# Reshaping an antibody against a translation factor

The surface that this antibody covered on its target, a translation factor, was a patch of short strands and the loops around them. It mixed aromatic rings and isoleucines, which offer a binder something greasy to lie against, with several acidic side chains and an arginine.

Target sequence: MSFLKRLFRRSGEIASKKPVGKFKVDSVLDDGAISGEVLDGIIYSGYKLKPKGKKIVVPIMKIMRGKEEIEFAIEYDRVILLPEDKLKVEEGEILEVYAS

The binder was an antibody Fv, made of the variable domains of a heavy chain (HC) and a light chain (LC).

Starting sequences: VH: EVQLQESGPSLVKPSQTLSLTCSVTGDSVTRQAWSWIRKFPGNKLEYMGYILPRGSTTYHPSLKSRISITRDTSKNQYYLQLNSVTTEDTATYYCASLLLNVWGAGTTVTVSS VL: DIVLTQSPATLSVTPGDSVSLSCRASQSVDKKLHWYQQKSHESPRLLIKYISKLASGIPSRFSGSGSGTDFTLSINSVETEDFGMYFCQQIDITSMTFGGGTKLEIK

The two are predicted to dock like this:
């Protein structure tokens, strides 16, 4: 991702100052898909994932429940998140979710 | 603090289109999903549909042929349009957040000739 | 679609009584069962989310329980401000439905 694209992403992140959800990572696939559970809040397609303690924020491009693409997930949903770019995250990590 | 307020006509004639506005303050209309709910005489509630942050919509199957939910980001508003109304559409209409933790005050619409 | 059946339709009580309101789902709602109160001339307000989690600002005399398809809203020592309508509600990407409601009224 170019420097200019990263700058525009950070401008969008500044518009959303508080997390709106939390997601616990169960597993990470080689293609960068992240399987896990929504712990709190609502996650919409287009929202952003942020690993705790890191500055990078990556949009969620798709949410999958089984083989079905869904538009939102709420507490107790077990889903696969497909981020725009690969995130370095570990099993058991709790990711913050921010509004677009 | 997010606040929602419905506005629109209180009386609509059968076969006409019911149009309502929800004004959103305290958050952007594009930042989360927003819904329309109605309460019929007799205290029955119906979840009519919602519009998502990306702009896509989902509607109750019984309304799918007559309902439209849209928004205007410059006015920070979203809208309900219900075509071809009958007296059975008489209800109190609410705007609300997707999970119904924030509600507008409600507006009563009577469909009558 | 998922049907939520609430009983009784009306419950008449004296302030100070403890009561339980029933909501039965036609199929599992996967813990996504919520309770709302609506007093006369007011909008509904969220009481309990996800079966048993008390919403912000709601008195502890309200509690929720249940599993599978059978759910209960309990009010320990009803106060005069508690009279009104109570609705259960489920929400999932594929279905969003309310129960028919229970009216809690003064005896």

None of these antibodies was made or assayed, so every structure and binding effect described here is a computed prediction. Binder residues carry an HC or LC label and are numbered sequentially along each chain, without an antibody numbering scheme. Residues with no chain label belong to the target.

In the starting model, the HC loops lay over Ile42, Tyr44 and Tyr47, while the LC loops covered Glu75, Tyr76 and Asp77 and reached to Arg65. Both chains met Phe72 and Ile74. Each candidate was built on the best design so far, the current lead, and compared with it.

1. For HC R31K with LC M96S, the prediction was that binding stayed flat. Lysine kept the backbone hydrogen bond that HC Arg31 had made to Tyr47, a bond that needs no particular side chain, but lost the contact with Ala99. The small serine no longer reached Phe72 as LC Met96 had. Neither lost contact seemed to matter much, and the starting design remained the lead.

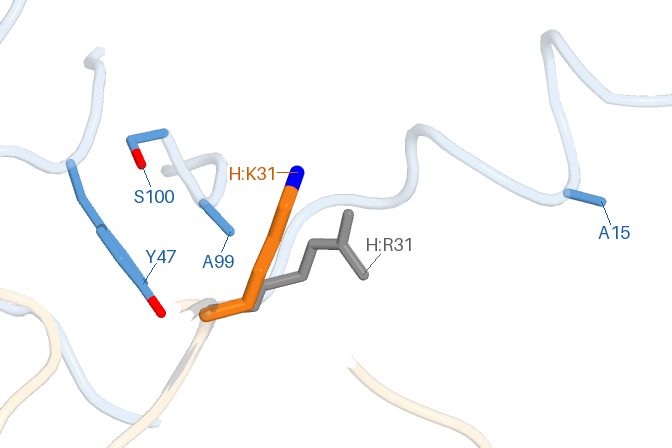
HC R31K is shown near target Tyr47 and Ala99, with the old side chain in gray, the new one in orange and the target's residues in blue. The close-ups each come from a single predicted structure, whose polar contacts are dashed; some don't hold up in repeat predictions, and the text doesn't count them.

2. Following LC Y50T, the modelled complex showed impaired binding. Threonine still lay against Glu75 and Tyr76, as LC Tyr50 had, while elsewhere HC Arg31 left Ala99 and LC Asp30 was no longer close to Asp77. These changes did not clearly explain the loss, though a small branched side chain probably covers this stretch less fully than a broad ring. The tyrosine stayed.

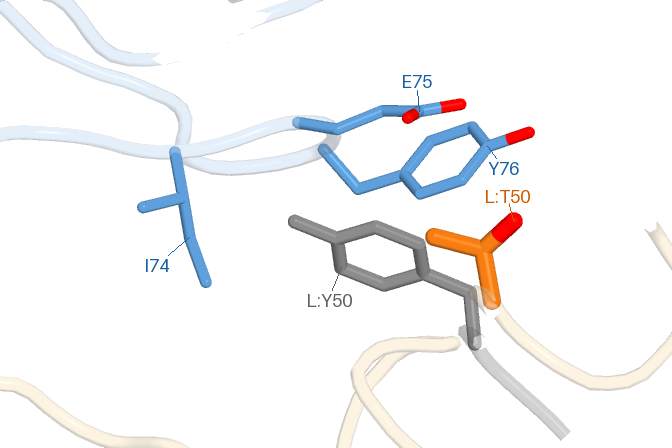
LC Y50T is shown beside target Ile74, Glu75 and Tyr76.

3. After HC L99P and LC Y50I, the binder was predicted to hold the target far more loosely than the current lead did. HC Leu99 had rested on Ile42 and Ile74, and LC Tyr50 on Glu75 and Tyr76. The candidate could not be placed reliably on the target, so there were no new contacts to read. Proline may have distorted the third HC loop, and losing the tyrosine ring may have added to the damage. Both substitutions were dropped.

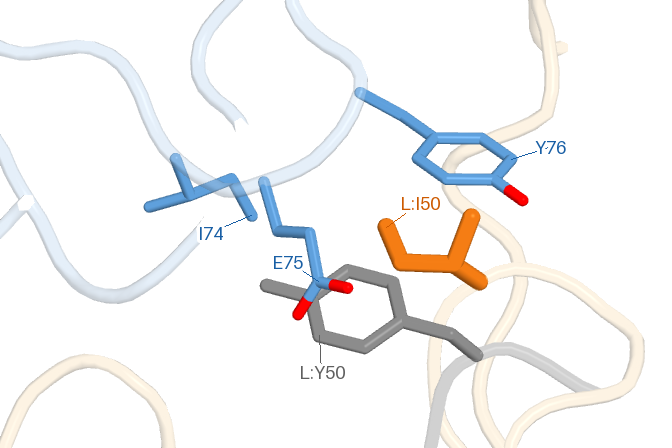
LC Y50I is shown with target Ile74, Glu75 and Tyr76.

4. With HC L100G and LC K32H, the binder's predicted affinity rose. LC Lys32 had formed a salt bridge with Asp77, but it also sat near the positive Arg65. Histidine, which is mostly neutral, gave up both interactions, stayed against Ile74 and added a hydrogen bond to the backbone of Glu75. The like-charge pairing of LC Asp30 with Asp77 disappeared too, as did the contact of HC Leu98 with Tyr44. HC position 100 had no lasting contact before or after, which makes histidine the easier explanation, although glycine could have helped through loop shape. The pair became the current lead.

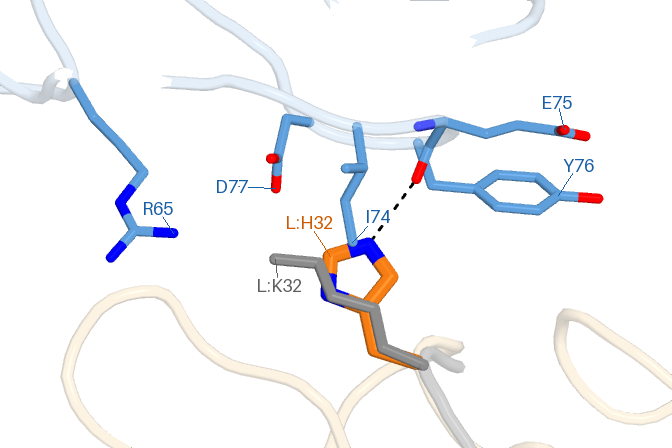
LC K32H is shown among target Arg65, Ile74, Glu75 and Asp77.

5. The variant carrying HC R54S and LC Y50R was expected to bind far less strongly. Arginine at LC position 50 kept the contacts with Glu75 and Tyr76 and formed a salt bridge to Glu75, but LC Lys53 lost its own packing and salt bridge there. One charge pair had simply replaced another. HC position 54 went from grazing Ser45 to grazing Glu71. New hydrogen bonds from LC Lys31 to the Tyr76 backbone and from LC His32 to Asp77 did not rescue the candidate, and it was set aside.

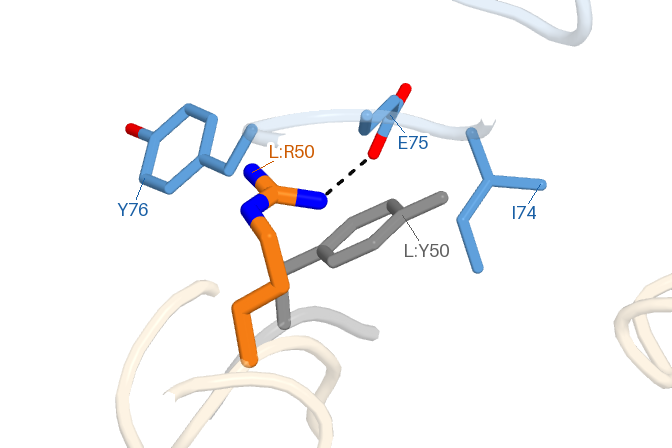
LC Y50R is shown next to target Ile74, Glu75 and Tyr76.

6. Computed affinity after HC Y50F and HC L99T stood far below that of the current lead. Phenylalanine met Phe72 just as HC Tyr50 had. Threonine, however, only brushed Ile42, where HC Leu99 had spanned Ile42 and Ile74, and the salt bridge from LC Asp92 to Arg65 also went. A shorter, more polar side chain facing isoleucines was the likelier culprit, though the pairing left that unproven. Neither substitution was kept.

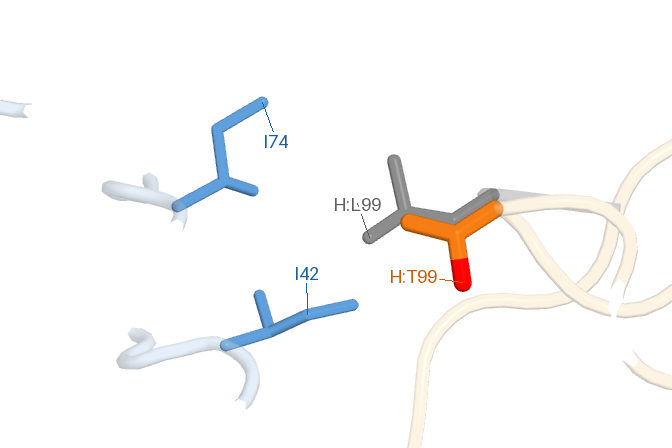
HC L99T is shown with target Ile42 and Ile74.

7. The predicted call for HC R31H with LC I91Y was that binding went down. Histidine preserved the backbone bond to Tyr47 and lost Ala99. LC Ile91 had only skimmed Ile74, whereas tyrosine pressed against both Ile74 and Phe72. Its neighbors lost ground, with LC Ile93 coming off Phe72 and LC Asp92 losing its bridge to Arg65, so the large ring may have crowded the third LC loop. The lead was unchanged.

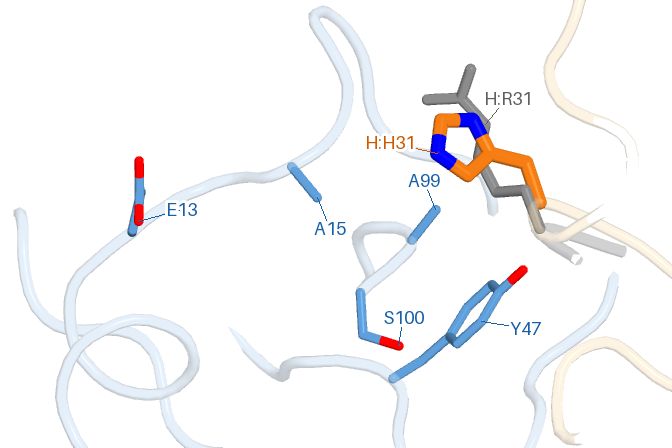
HC R31H is shown near target Tyr47, Ala99 and Ser100.

8. Following LC I93Q, the complex showed improved binding in the model. Glutamine retained the isoleucine's contacts with Ile70 and Phe72 and added a hydrogen bond to the Phe72 backbone. Its carbon stem and amide tip plausibly suited a spot where greasy side chains flank an accessible main chain. Packing also spread elsewhere: HC Leu98 regained Tyr44, and LC Tyr50 and LC Ile91 settled against Ile74. This candidate became the current lead.

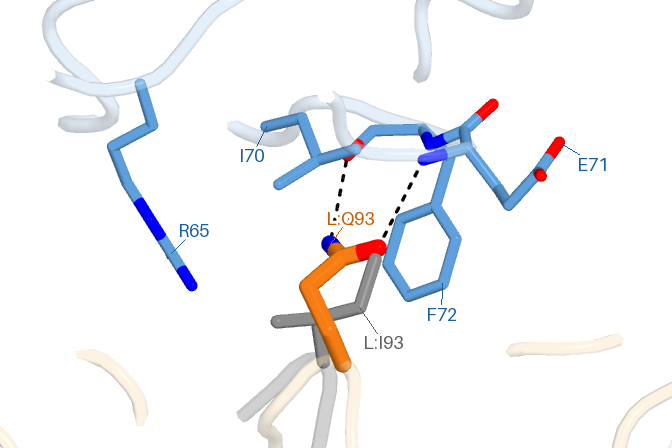
LC I93Q is shown beside target Arg65, Ile70, Glu71 and Phe72.

9. After LC A55E, the binder was expected to hold on about as tightly as the current lead. Neither alanine nor glutamate made a persistent contact with the target, so the added charge apparently had nothing to act on. It was not carried forward.

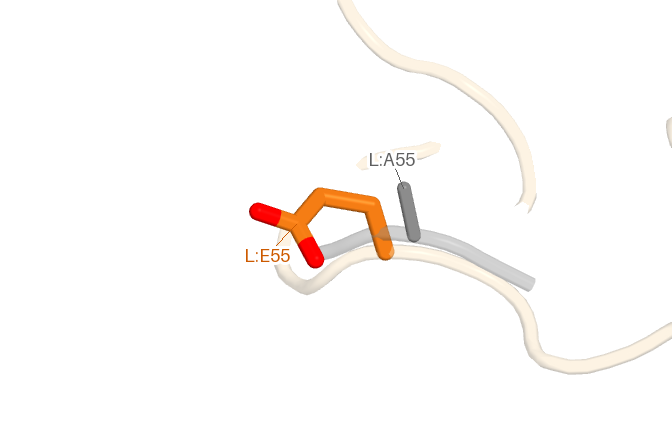
LC A55E is shown with no target residue close enough to be drawn.

10. When the binder was modified by LC D92N, its computed affinity held steady. LC Asp92, once salt-bridged to Arg65, made only glancing contact with it in the current lead, and asparagine made a similarly faint contact with Phe72. The negative charge seemed dispensable in this setting, but removing it brought no gain, and the aspartate stayed.

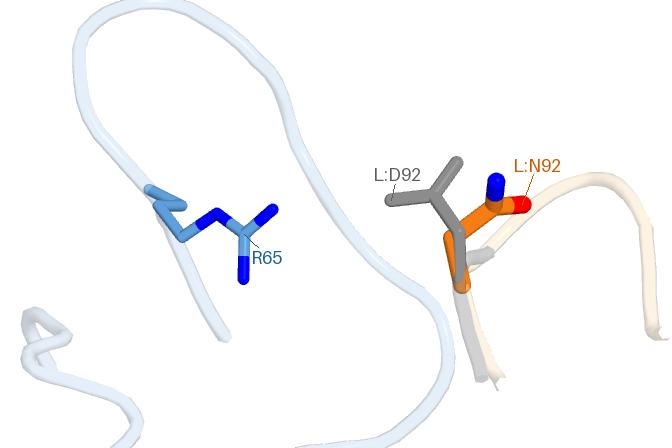
LC D92N is shown with target Arg65.

11. The variant with HC T58L and LC I91F was predicted to bind less strongly. HC position 58 had no stable contact with either side chain. At LC position 91, phenylalanine left Ile74 for Phe72, which was already well surrounded. That may have been a poor trade, even though HC Leu52 gained Phe72 and HC Ser56 formed a hydrogen bond to Glu71. The pair was discarded.

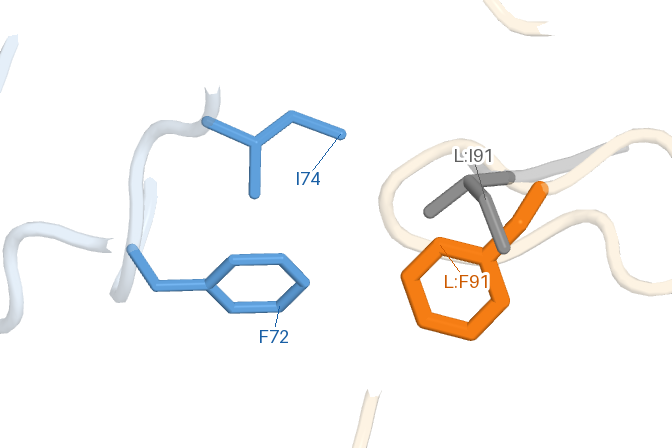
LC I91F is shown with target Phe72 and Ile74.

12. Predicted affinity after HC A33G and LC D30G stood above that of the current lead. HC Gly33 lost the alanine's packing against Tyr44 but kept its backbone hydrogen bond to that residue. Around it, HC Gln32 moved onto Tyr44, HC Leu52 reached Phe72 and HC Arg54 bonded to the backbone of Ile60, while HC Leu98 let go of Ile42. Removing a methyl group may have let the HC loops settle more closely. LC position 30 had no steady contact either way, but losing an acid near an acidic surface could also have helped. Both substitutions went into the new lead.

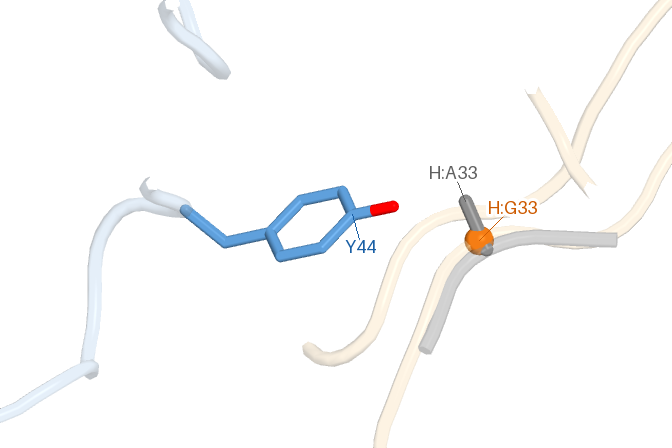
HC A33G is shown against target Tyr44.

13. For LC H32F with LC Q93F, the computed call was that binding fell sharply. LC Phe32 touched Ile74 and Tyr76 but could not replace the histidine's hydrogen bond to the Glu75 backbone. LC Phe93 lost everything the glutamine had done at Ile70 and Phe72, and HC Arg54 lost its bond to Ile60. Extra hydrophobic bulk appeared to be a poor replacement for these polar side chains, though the cost could not be divided between them. The current lead stood.

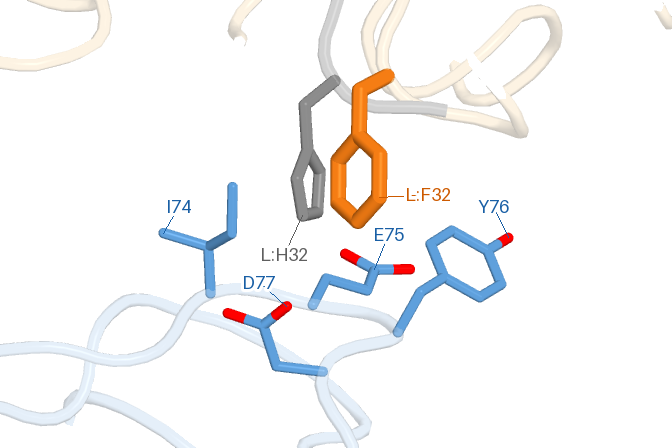
LC H32F is shown alongside target Ile74, Glu75, Tyr76 and Asp77.

14. Following LC I91F alone, the modelled complex showed weaker binding. The ring again swapped Ile74 for Phe72. HC Leu99 picked up Ile74, but HC Arg54 lost its bond to the Ile60 backbone. With no second substitution involved, the loss belonged to LC position 91. Together with candidates 7 and 11, this suggested that an aromatic ring fitted there less well than isoleucine, which was retained.

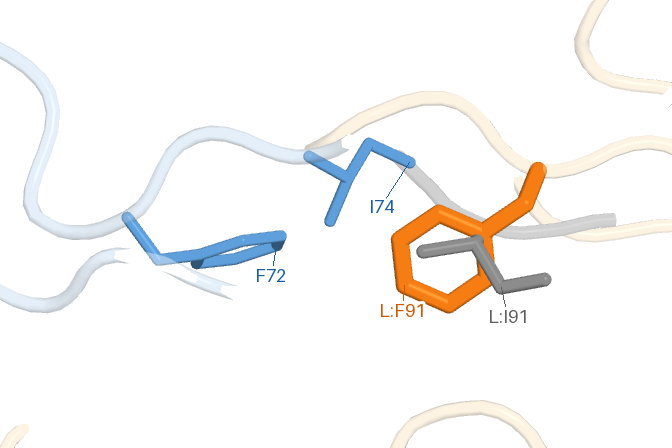
LC I91F is shown near target Phe72 and Ile74.

15. After LC S52N and LC T94D, the binder's predicted grip was about as tight as the current lead's. LC position 52 stayed clear of the target. LC Thr94 had made no lasting contact either, while aspartate brought a negative charge close to Glu68. Neither that pairing nor the loss of HC Gln32 from Tyr44 produced an evident net penalty. The substitutions were not adopted.

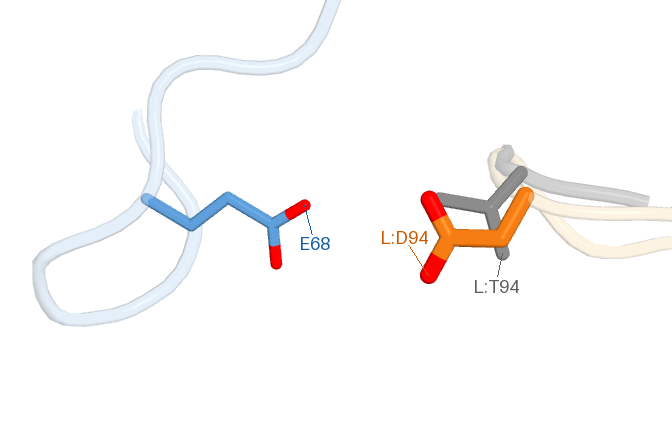
LC T94D is shown with target Glu68.

16. With HC Y50F and LC T94A, the binder's modelled affinity held level. Phenylalanine kept the tyrosine's contact with Phe72, and LC position 94 remained out of contact. HC Pro53, HC Leu98 and HC Leu99 gained Tyr47, Ile42 and Ile74, respectively. That may have offset the loss of the HC Arg54 bond to Ile60 and of LC Gln93's hold on Ile70 and the Phe72 backbone. The tyrosine hydroxyl looked dispensable, which pointed further to HC L99T as the trouble in candidate 6. The lead did not change.

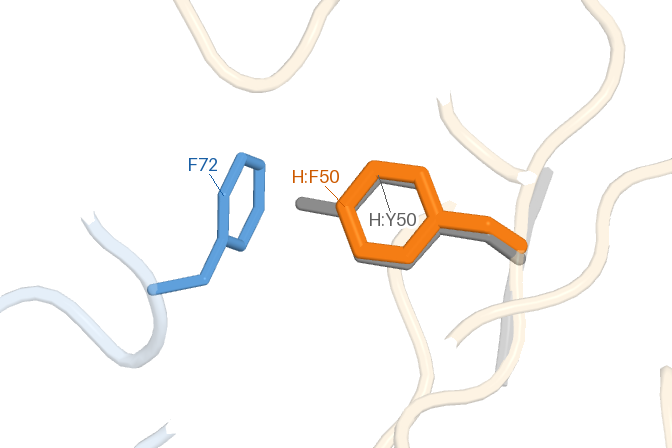
HC Y50F is shown beside target Phe72.

The best design overall was candidate 12, which carried HC A33G and L100G together with LC D30G, K32H and I93Q. It was predicted to bind far better than the starting antibody, and its interface was modelled with confidence.

Final sequences: VH: EVQLQESGPSLVKPSQTLSLTCSVTGDSVTRQGWSWIRKFPGNKLEYMGYILPRGSTTYHPSLKSRISITRDTSKNQYYLQLNSVTTEDTATYYCASLLGNVWGAGTTVTVSS VL: DIVLTQSPATLSVTPGDSVSLSCRASQSVGKHLHWYQQKSHESPRLLIKYISKLASGIPSRFSGSGSGTDFTLSINSVETEDFGMYFCQQIDQTSMTFGGGTKLEIK

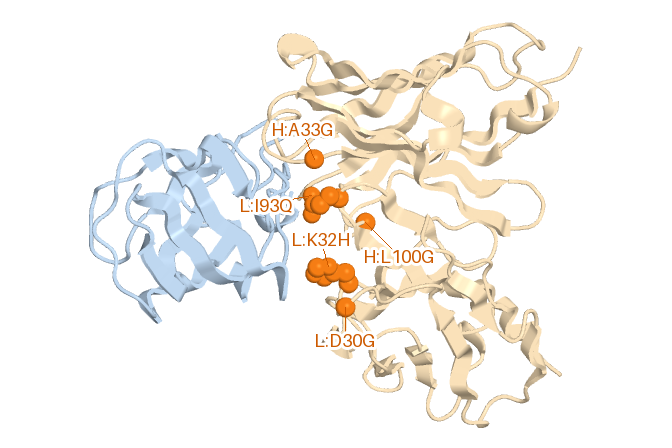
The whole final complex is shown with the target in pale blue, the binder in pale orange and the side chains that differ from the start as orange spheres.

The predictions favored a binder with a hydrophobic center: HC Leu52 and HC Leu98 across Tyr44 and Phe72, an aromatic ring at HC position 50 against Phe72, HC Leu99 on Ile42 and LC Ile91 on Ile74. Beside it, they favored LC Tyr50 lying from Ile74 to Tyr76, with LC Lys53 supplying the salt bridge to Glu75. They also favored polar side chains that could both pack and reach the target's backbone, namely LC Gln93 and probably LC His32. HC positions 31 and 33 bonded through their own backbones to Tyr47 and Tyr44. The glycines at HC positions 33 and 100 and LC position 30 all arrived in paired substitutions, so their separate worth remained uncertain.

The predictions argued against replacing LC Tyr50 and against an aromatic ring at LC position 91. On the evidence of paired substitutions, they also disfavored proline or threonine at HC position 99 and phenylalanines at LC positions 32 and 93. Changing charges at the margins made little predicted difference, and the favored designs were those that combined close packing with hydrogen bonds to the target's main chain.